# Reshaping a nanobody against a RusA endonuclease

The target is a RusA family crossover junction endodeoxyribonuclease from Burkholderiaceae, and the binder is a 116-residue nanobody. All structures and outcomes here are computational predictions, not measurements.

Target sequence: MTLTAIRFVVPGQPVAKGRARARLSRTREGRDFIQQYTPADTRAYERSVAFEAKIAMERRTPITGALVLIVHAYFGIPASWPQWKQREARSGLVVPTGRPDWDNIGKICSDAMNKVVYRDDSAIVDACVRKRFSRDPRIEIEVRTLNPLRREEPELLDENMVSET

Starting binder: QVQLQESGGGLVQAGGSLRLSCVASGRNISDDIVVWFRQAPGKERKFVAAIYEFYIRYAESVKGRFTISRDNAKNTVHLQMNSLKPEDTAVYYCHSFDLEEGVDYWGKGTQVTVSS

Predicted complex (target, then binder):
Amino acid sequence: MTLTAIRFVVPGQPVAKGRARARLSRTREGRDFIQQYTPADTRAYERSVAFEAKIAMERRTPITGALVLIVHAYFGIPASWPQWKQREARSGLVVPTGRPDWDNIGKICSDAMNKVVYRDDSAIVDACVRKRFSRDPRIEIEVRTLNPLRREEPELLDENMVSET
Amino acid sequence: QVQLQESGGGLVQAGGSLRLSCVASGRNISDDIVVWFRQAPGKERKFVAAIYEFYIRYAESVKGRFTISRDNAKNTVHLQMNSLKPEDTAVYYCHSFDLEEGVDYWGKGTQVTVSS
Repeated sequence: MTLTAIRFVVPGQPVAKGRARARLSRTREGRDFIQQYTPADTRAYERSVAFEAKIAMERRTPITGALVLIVHAYFGIPASWPQWKQREARSGLVVPTGRPDWDNIGKICSDAMNKVVYRDDSAIVDACVRKRFSRDPRIEIEVRTLNPLRREEPELLDENMVSET
Repeated sequence: QVQLQESGGGLVQAGGSLRLSCVASGRNISDDIVVWFRQAPGKERKFVAAIYEFYIRYAESVKGRFTISRDNAKNTVHLQMNSLKPEDTAVYYCHSFDLEEGVDYWGKGTQVTVSS
């Protein structure tokens, strides 16, 4: 059968397509992303997404057909915030409403997976990008086949039915 | 045309070390995602370690014992295997992925046997 979904995590503070500003390094540990790599730019982050995606794909070839992309971007909680706000950030009552923008996060993820997870991101027909805070900054990515109402087992709609036993 | 050649395998006692090399010819793999897989008898190939630029990942079973590295001047990726255990016995395969073209290349593998 075919691969129906992959899920993987890209550690570090989320980065968006088209470049962010540099001072986000304020995260406490100011080292929250792959900064052991040289530039803190879009290209470095795209490479890290591609790397994690390739590992998650293992030996499989790119997925074909219509796809759904789900991205959860977890941003670090500023240590400078008062404790009540940090607690609300952890619980989801306070959410990231500043840059980077949701669409640019989606774009950097989808571009990075070209030729790795799928041949071209034009195959993505549904997408969701969610921004949240977390003590563990990261992006969680899921790509799965669009499950049209006719799934394979059902083709039983066709019936040999059994039907099938 | 494009070839990956693994070397450095052999027979070693538990606790010993081996250094595997994967040398590429026919293209430059410095910008590829390079992955070592291993296949024990009767089992499927399993991920061991990967390197891309400065990003490195290890399978949990080898973390702390194996080190992947690359020498771009020699178009080569290495896998240093220390504290070897009998369960590390497998054929080790070098895999290089051309991210720009979406093309996979595989070596023929090198046998590693760890005796107890």

Numbering is sequential along each chain, not by an antibody scheme. The binder's CDR1 and CDR2 loops lie against a target helix bearing Arg47, Phe51, Lys54 and Ile55. CDR3 reaches the target's Lys54, Lys115 and Val116, while framework residues cover its Ile55 and Arg59. Each round modifies the best design so far, called the reference.

## 1. A50I/I56K

In CDR2, binder Ala50 rests against target Phe51 and Ile55, while Ile56 grazes Phe51. Would A50I/I56K tighten or loosen the predicted grip?

Result: Loosen it greatly, and the pair is dropped. The model finds no reliable placement for the binder. Isoleucine may crowd the space alanine occupies, though the two substitutions are not separated.

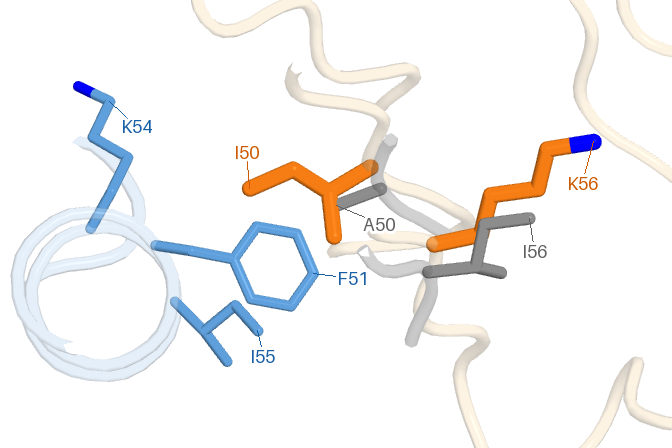
A50I/I56K beside target Phe51, Lys54 and Ile55, with old side chains gray, new ones orange and target residues blue. The close-ups each come from a single predicted structure, whose polar contacts are dashed; a bond that most other predictions lack is treated as absent in the text.

## 2. E53D/R57K

Binder Glu53 forms a salt bridge with target Arg47. Binder Arg57 bridges to target Glu52 and lies across Phe51 and Ile55. With E53D/R57K, would the modelled hold be firmer?

Result: Yes, firmer, and this becomes the reference. Lys57 keeps arginine's contacts, while the shorter Asp53 only brushes target Arg47. Both charges are preserved, and the contacts do not explain the gain.

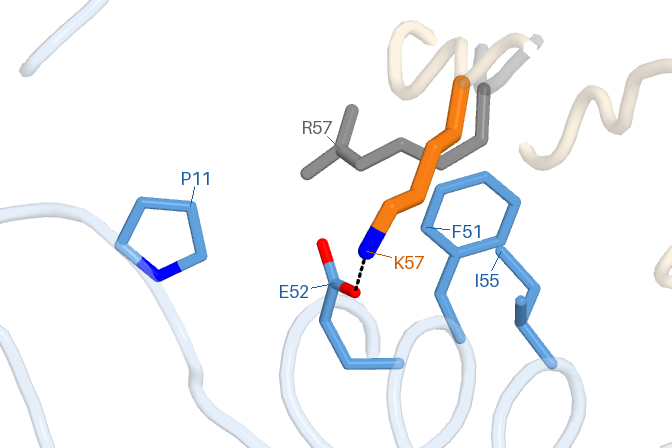
R57K with target Phe51, Glu52 and Ile55.

## 3. D31W/I33P/I51R/Y55I

Binder Asp31 has no lasting contact, Ile33 meets target Phe51 and Lys54, and Ile51 skims Phe51. Binder Tyr55 covers target Arg47, Ser48 and Phe51 and hydrogen-bonds to Ala44's backbone. What would you expect these substitutions to do to binding?

Result: Probably weaken it sharply, so the reference stays. No dependable complex emerges. Proline could distort CDR1, or arginine at 51 could unsettle CDR2.

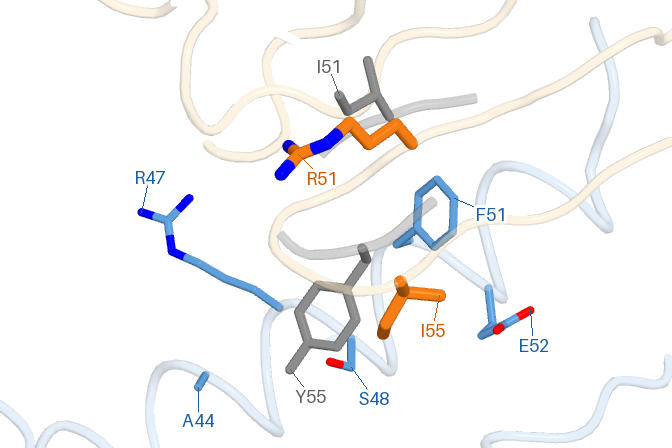
Y55I/I51R with target Ala44, Arg47, Ser48 and Phe51.

## 4. F97I/E101D

In CDR3, binder Phe97 sits against target Lys54 and Val116, and Glu101 grazes Lys115. Is F97I/E101D a predicted gain in affinity?

Result: No, predicted affinity falls steeply, and the pair is discarded. Ile97 reaches only target Lys54, Asp101 brushes Lys115 and Arg119, and binder Asp104 loses its salt bridge to Lys54. A branched side chain may fit here less well than a flat ring.

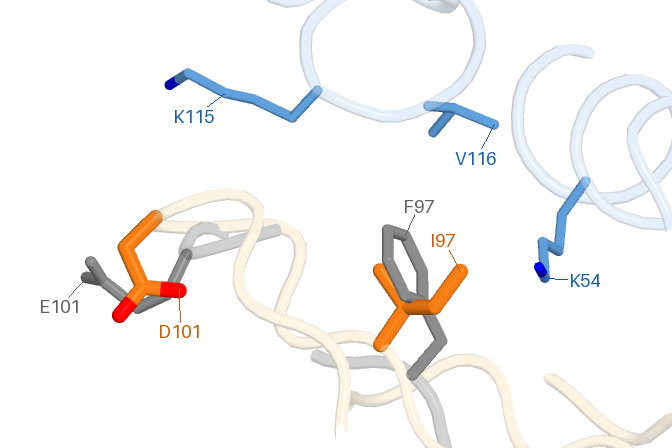
F97I/E101D with target Lys54, Lys115 and Val116.

## 5. Y52W/F97M

Binder Tyr52 lies against target Arg47 and Phe51, and Phe97 against Lys54 and Val116. Does Y52W/F97M tighten or loosen the modelled grip?

Result: It loosens it markedly, and neither is kept. Both positions retain their partners and Trp52 adds target Ala50, though binder Arg45 leaves target Arg59. The contacts explain little; excess bulk at 52 or the missing ring at 97 may be responsible.

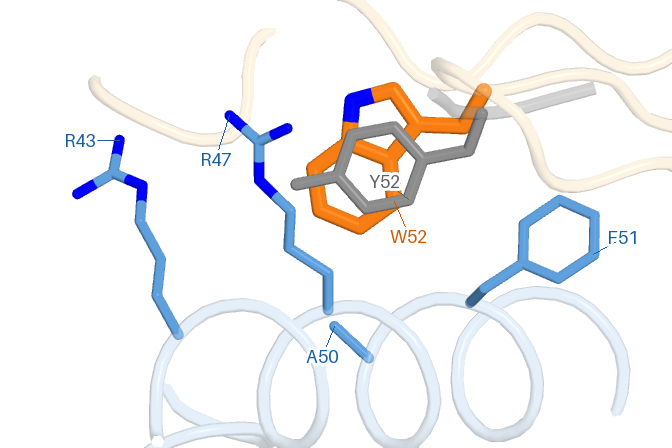
Y52W with target Arg47, Ala50 and Phe51.

## 6. I51V/I56T

Binder Ile51 and Ile56, both in CDR2, only skim target Phe51. Would I51V/I56T give a firmer predicted hold?

Result: No, about as firm as before, so the reference stands. Both replacements still skim Phe51, and binder Arg45 nears the like-charged target Arg59. These marginal positions seem to tolerate smaller branched side chains.

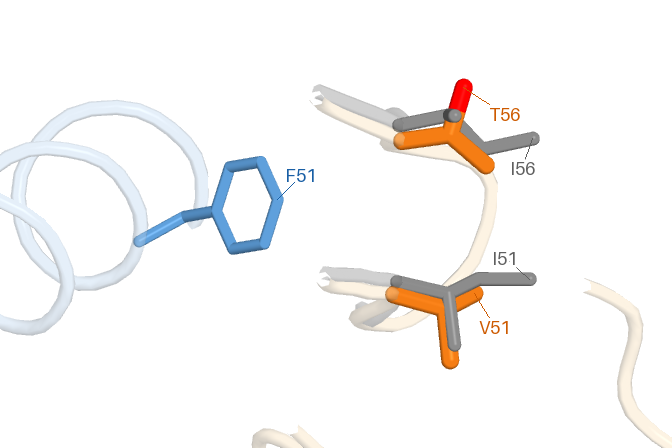
I51V/I56T with target Phe51.

## 7. D104N

Binder Asp104, late in CDR3, forms a salt bridge with target Lys54. What should D104N do to binding strength, if anything?

Result: It is predicted to strengthen it, and becomes the reference. The neutral amide hydrogen-bonds to Lys54, while binder Arg45 sits near target Arg59. A charge is apparently unnecessary at 104, but the contacts do not show why removing it helps.

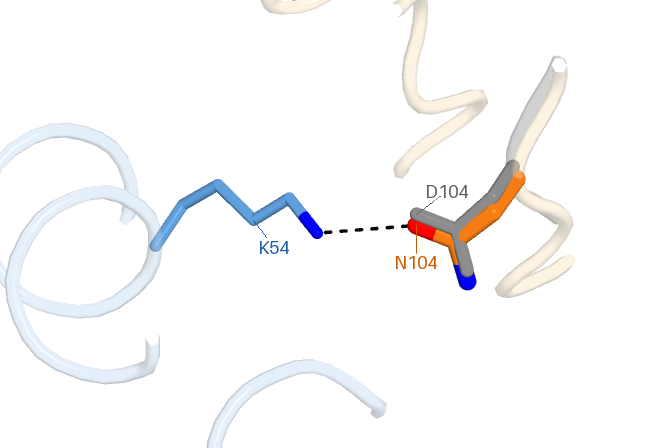
D104N with target Lys54.

## 8. D31N/K57R/L99D/G102T

Binder Asp31 grazes target Arg47, and Gly102 grazes Lys115. Binder Leu99 rests on target Ala50, while Lys57 spans Phe51, Glu52 and Ile55. Does this set raise computed affinity?

Result: No, it lowers it drastically and is set aside. The binder's position becomes uncertain. Arg57 was accommodated at the start, so likelier causes are a charge against target Ala50 or threonine constraining CDR3.

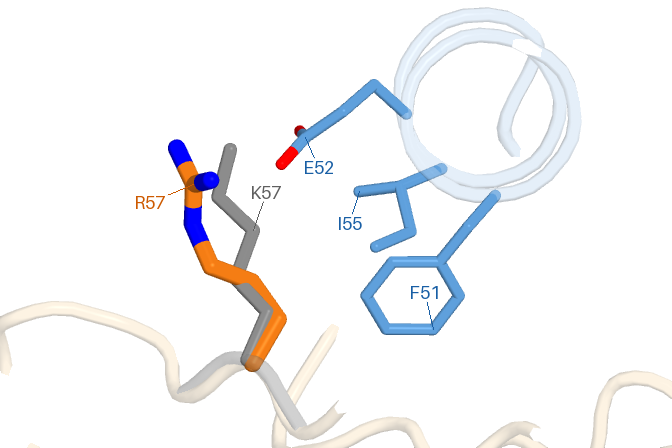
K57R with target Phe51, Glu52 and Ile55.

## 9. I33K/Y52N/F97L/E101M

Binder Ile33, Tyr52 and Phe97 together cover target Arg47, Phe51, Lys54 and Val116, while Glu101 brushes Lys115. Would these substitutions tighten or loosen the predicted grip?

Result: Loosen it severely, leaving the reference in place. No trustworthy arrangement is found. Lysine at 33 would bring positive charge beside target Lys54, and two rings disappear, but no single cause is isolated.

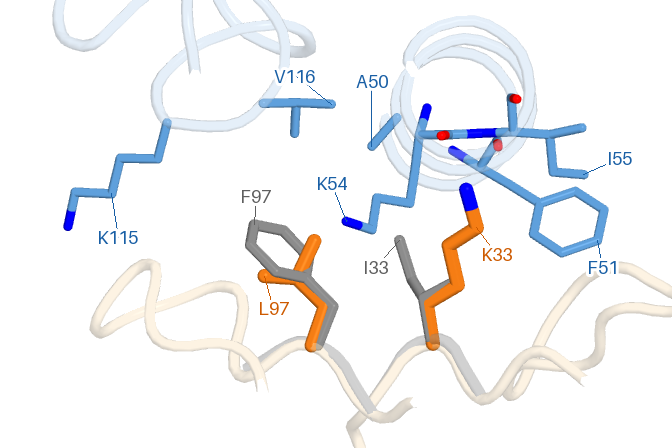
I33K/F97L with target Phe51, Lys54 and Val116.

## 10. Y52L/Y55L/I56R/F97H

Binder Tyr52 and Tyr55 cover target Arg47 and Phe51, with Tyr55 also reaching Ser48 and Ala44. Binder Ile56 skims target Phe51, and Phe97 meets Lys54 and Val116. Would this variant be expected to hold more firmly?

Result: Yes, it is predicted to, and all four enter the reference. Both leucines stay on target Phe51, though Leu55 gives up Ala44 and Arg47; Arg56 remains marginal. His97 keeps the packing and adds hydrogen bonds to target Lys54 and the Lys115 backbone. Binder Asp31's backbone also bonds to target Arg47. The extra bonds may contribute, but credit belongs to the set.

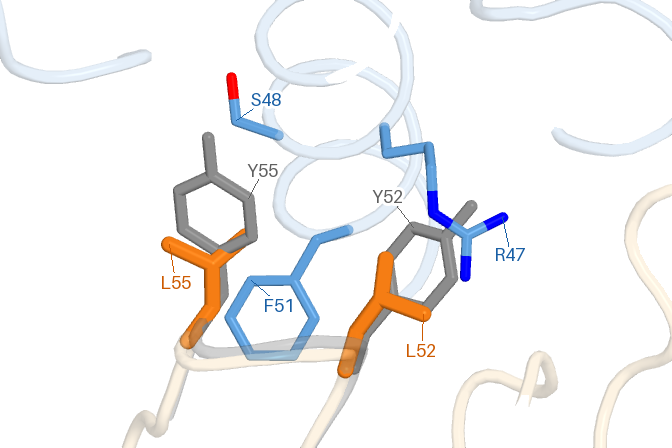
Y55L/Y52L with target Arg47, Ser48 and Phe51.

## 11. D31E/L99S/E100F/G102A

The backbones of binder Asp31 and Glu100 hydrogen-bond to target Arg47 and Lys115, respectively. Binder Leu99 meets target Ala50, and Gly102 brushes Lys115 and the C-terminal tail. What would you expect of binding after these substitutions?

Result: Probably much weaker binding, so none is kept. Glu31 preserves its bond, but Ser99 leaves target Ala50, Phe100 loses the backbone bond, and Ala102 presses against Lys115. The CDR3 tip may have lost its fit.

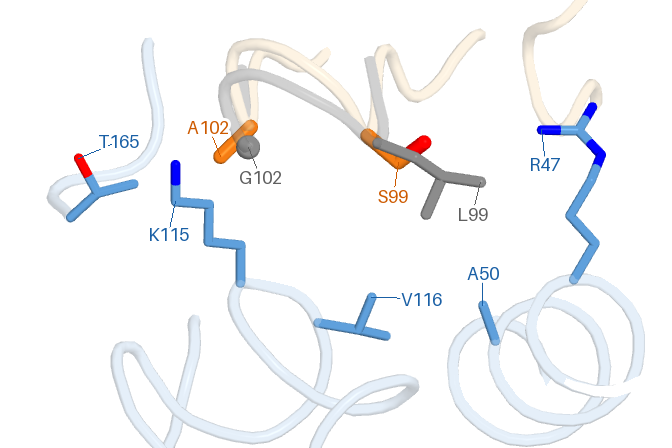
G102A/L99S with target Ala50, Lys115 and Val116.

## 12. F54D/E101T/V103T/N104D

Binder Phe54 has no stable partner, while Glu101 and Val103 graze the target's tail, and Glu101 also Lys115. Binder Asn104 now bonds to target Lys54 and Ser163 and touches Leu157. Is this set a predicted gain in affinity?

Result: No, predicted affinity is about unchanged, and the reference stays. Asp104 regains the salt bridge, Asp54 and Thr103 make no lasting contact, Thr101 skims target Lys115, and binder His97 leaves target Val116. Asparagine's earlier advantage may depend on context.

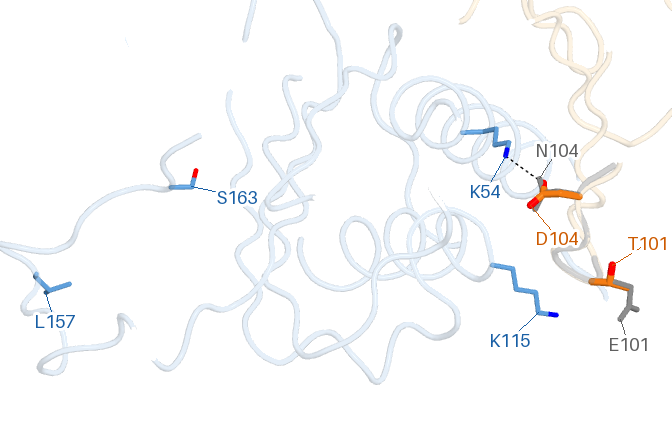
N104D/E101T with target Lys54, Lys115, Leu157 and Ser163.

## 13. Y105L

Binder Tyr105, at the end of CDR3, leans on target Val162. Does Y105L tighten or loosen the modelled grip?

Result: Neither, likely, and Tyr105 stays. Leucine makes the same contact, and binder Leu99 picks up target Arg47. An aromatic ring seems unnecessary here.

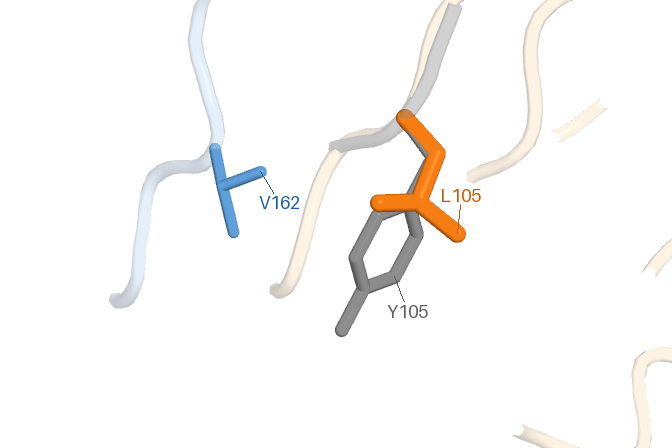
Y105L with target Val162.

## 14. A50L/I51S/G102T/Y105W

Binder Ala50 faces target Phe51 and Ile55, and Ile51 skims Phe51. Binder Gly102 brushes target Lys115 and the tail, where Tyr105 meets Val162. Would this variant have a firmer predicted hold?

Result: No, a far weaker one, and it is dropped. The model cannot place it reliably. Enlarging positions 50 and 102 has accompanied earlier losses, so either may need to stay small.

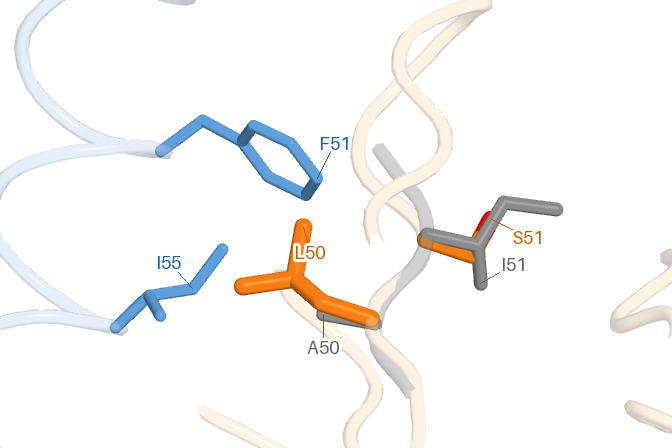
A50L/I51S with target Phe51 and Ile55.

## 15. A50R/L99G

Binder Ala50 sits against target Phe51 and Ile55, and binder Leu99 against the target's own Ala50. What is A50R/L99G likely to do to binding?

Result: Weaken it greatly, the model predicts, so the reference holds. No convincing complex forms. Arginine would force bulk and charge against a hydrophobic patch, while glycine removes leucine's packing; either could account for the loss.

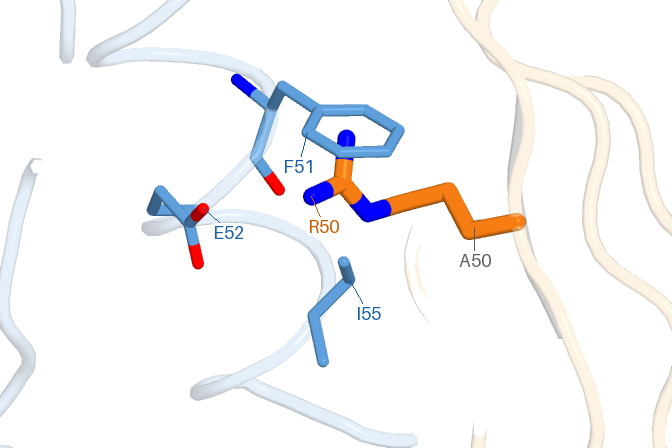
A50R with target Phe51, Glu52 and Ile55.

## 16. V103T/N104L

Binder Val103 grazes the target's tail, and Asn104 contacts target Lys54, Leu157 and Ser163. Does V103T/N104L improve computed affinity?

Result: No, it stays about level, and the pair is not adopted. Thr103 has no lasting partner, and Leu104 rests on target Thr61 instead. The hydrogen bonds at 104 appear replaceable in this background.

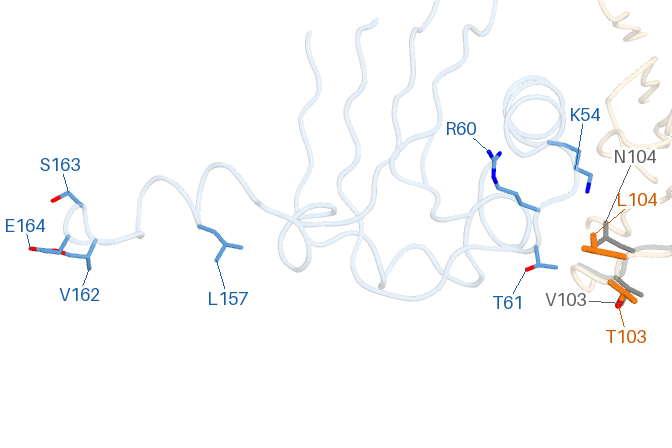
N104L/V103T with target Lys54, Thr61, Leu157 and Ser163.

## 17. H97F/E101S/V103I/N104D

Binder His97 bonds to target Lys54 and Lys115 and touches Val116, while Asn104 meets Lys54, Leu157 and Ser163. Binder Glu101 and Val103 make only glancing contacts. Would this set tighten or loosen the predicted grip?

Result: Probably neither, so the reference stands. Phe97 packs without hydrogen bonds, Asp104 bridges to target Lys54, Ser101 skims Lys115, and Ile103 stays clear. A ring at 97 may matter more than histidine's bonds.

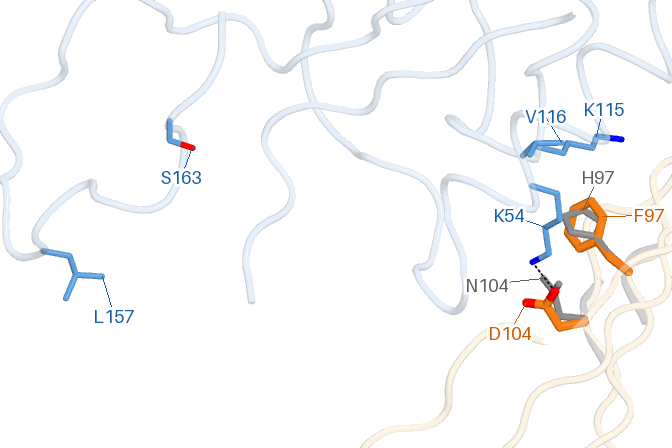
H97F/N104D with target Lys54, Lys115, Val116 and Ser163.

## 18. I33V/L55Y/V103H/Y105F

Binder Ile33 touches target Ala50, Phe51 and Lys54, and Leu55 touches Ser48 and Phe51. Binder Val103 and Tyr105 lie along the target's tail. Would the modelled hold be firmer with these substitutions?

Result: No, about the same, and none is carried forward. Tyr55 recovers the bond to target Ala44 and His103 meets Glu164, while binder Val33, Phe105 and His97 lose target Ala50, Val162 and Val116, respectively. These exchanges may be minor or may cancel.

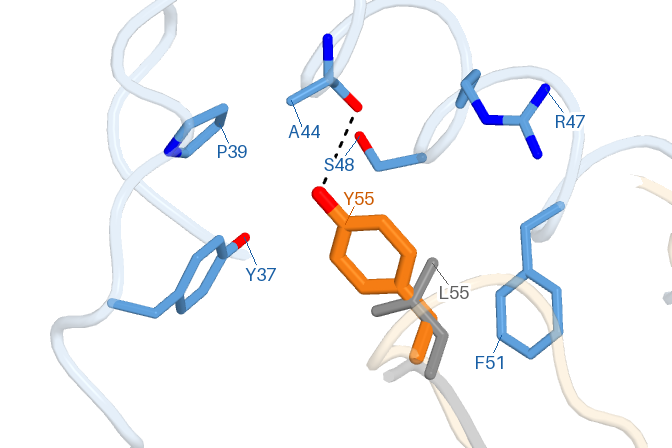
L55Y with target Ala44, Ser48 and Phe51.

## What the predictions favor

The best design comes from round 10 and carries Y52L/E53D/Y55L/I56R/R57K/F97H/D104N. It is predicted to bind far better than the start, with a confidently modelled interface.

Final binder: QVQLQESGGGLVQAGGSLRLSCVASGRNISDDIVVWFRQAPGKERKFVAAILDFLRKYAESVKGRFTISRDNAKNTVHLQMNSLKPEDTAVYYCHSHDLEEGVNYWGKGTQVTVSS

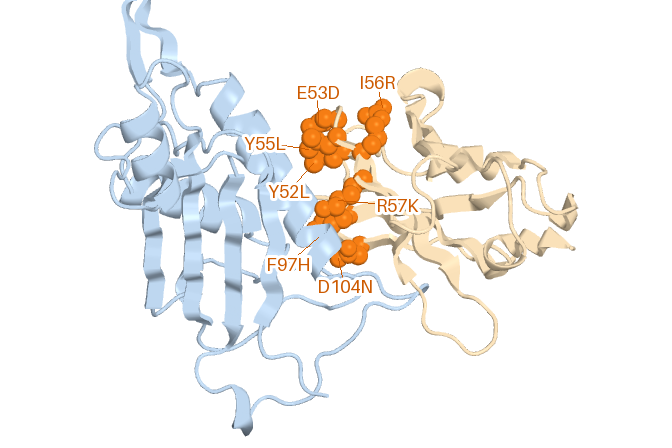
The final complex, with the target pale blue, the binder pale orange and side chains that differ from the start as orange spheres.

The predictions favor hydrophobic cover for target Phe51 and Ile55: isoleucine or valine at binder position 33, a small alanine at 50, and leucine or tyrosine at 52 and 55. At the edges, binder Asp53 pairs with target Arg47 in the final model, and binder Lys57 with target Glu52. Unchanged framework residues Phe37, Arg45, Phe47 and Trp106 complete the patch around target Ile55 and Arg59.

In CDR3, the predictions favor a flat ring, histidine or phenylalanine, at 97 against target Lys54, along with Leu99 and Gly102. Binder positions 101 and 103 to 105 are more forgiving, although Asn104 gives a predicted gain in one background.

The changes to avoid are enlarging binder Ala50 or Gly102, removing the ring at 97, and replacing Leu99 with small or polar residues. Each appears only alongside other substitutions, so these cautions rest on recurring patterns of predicted loss.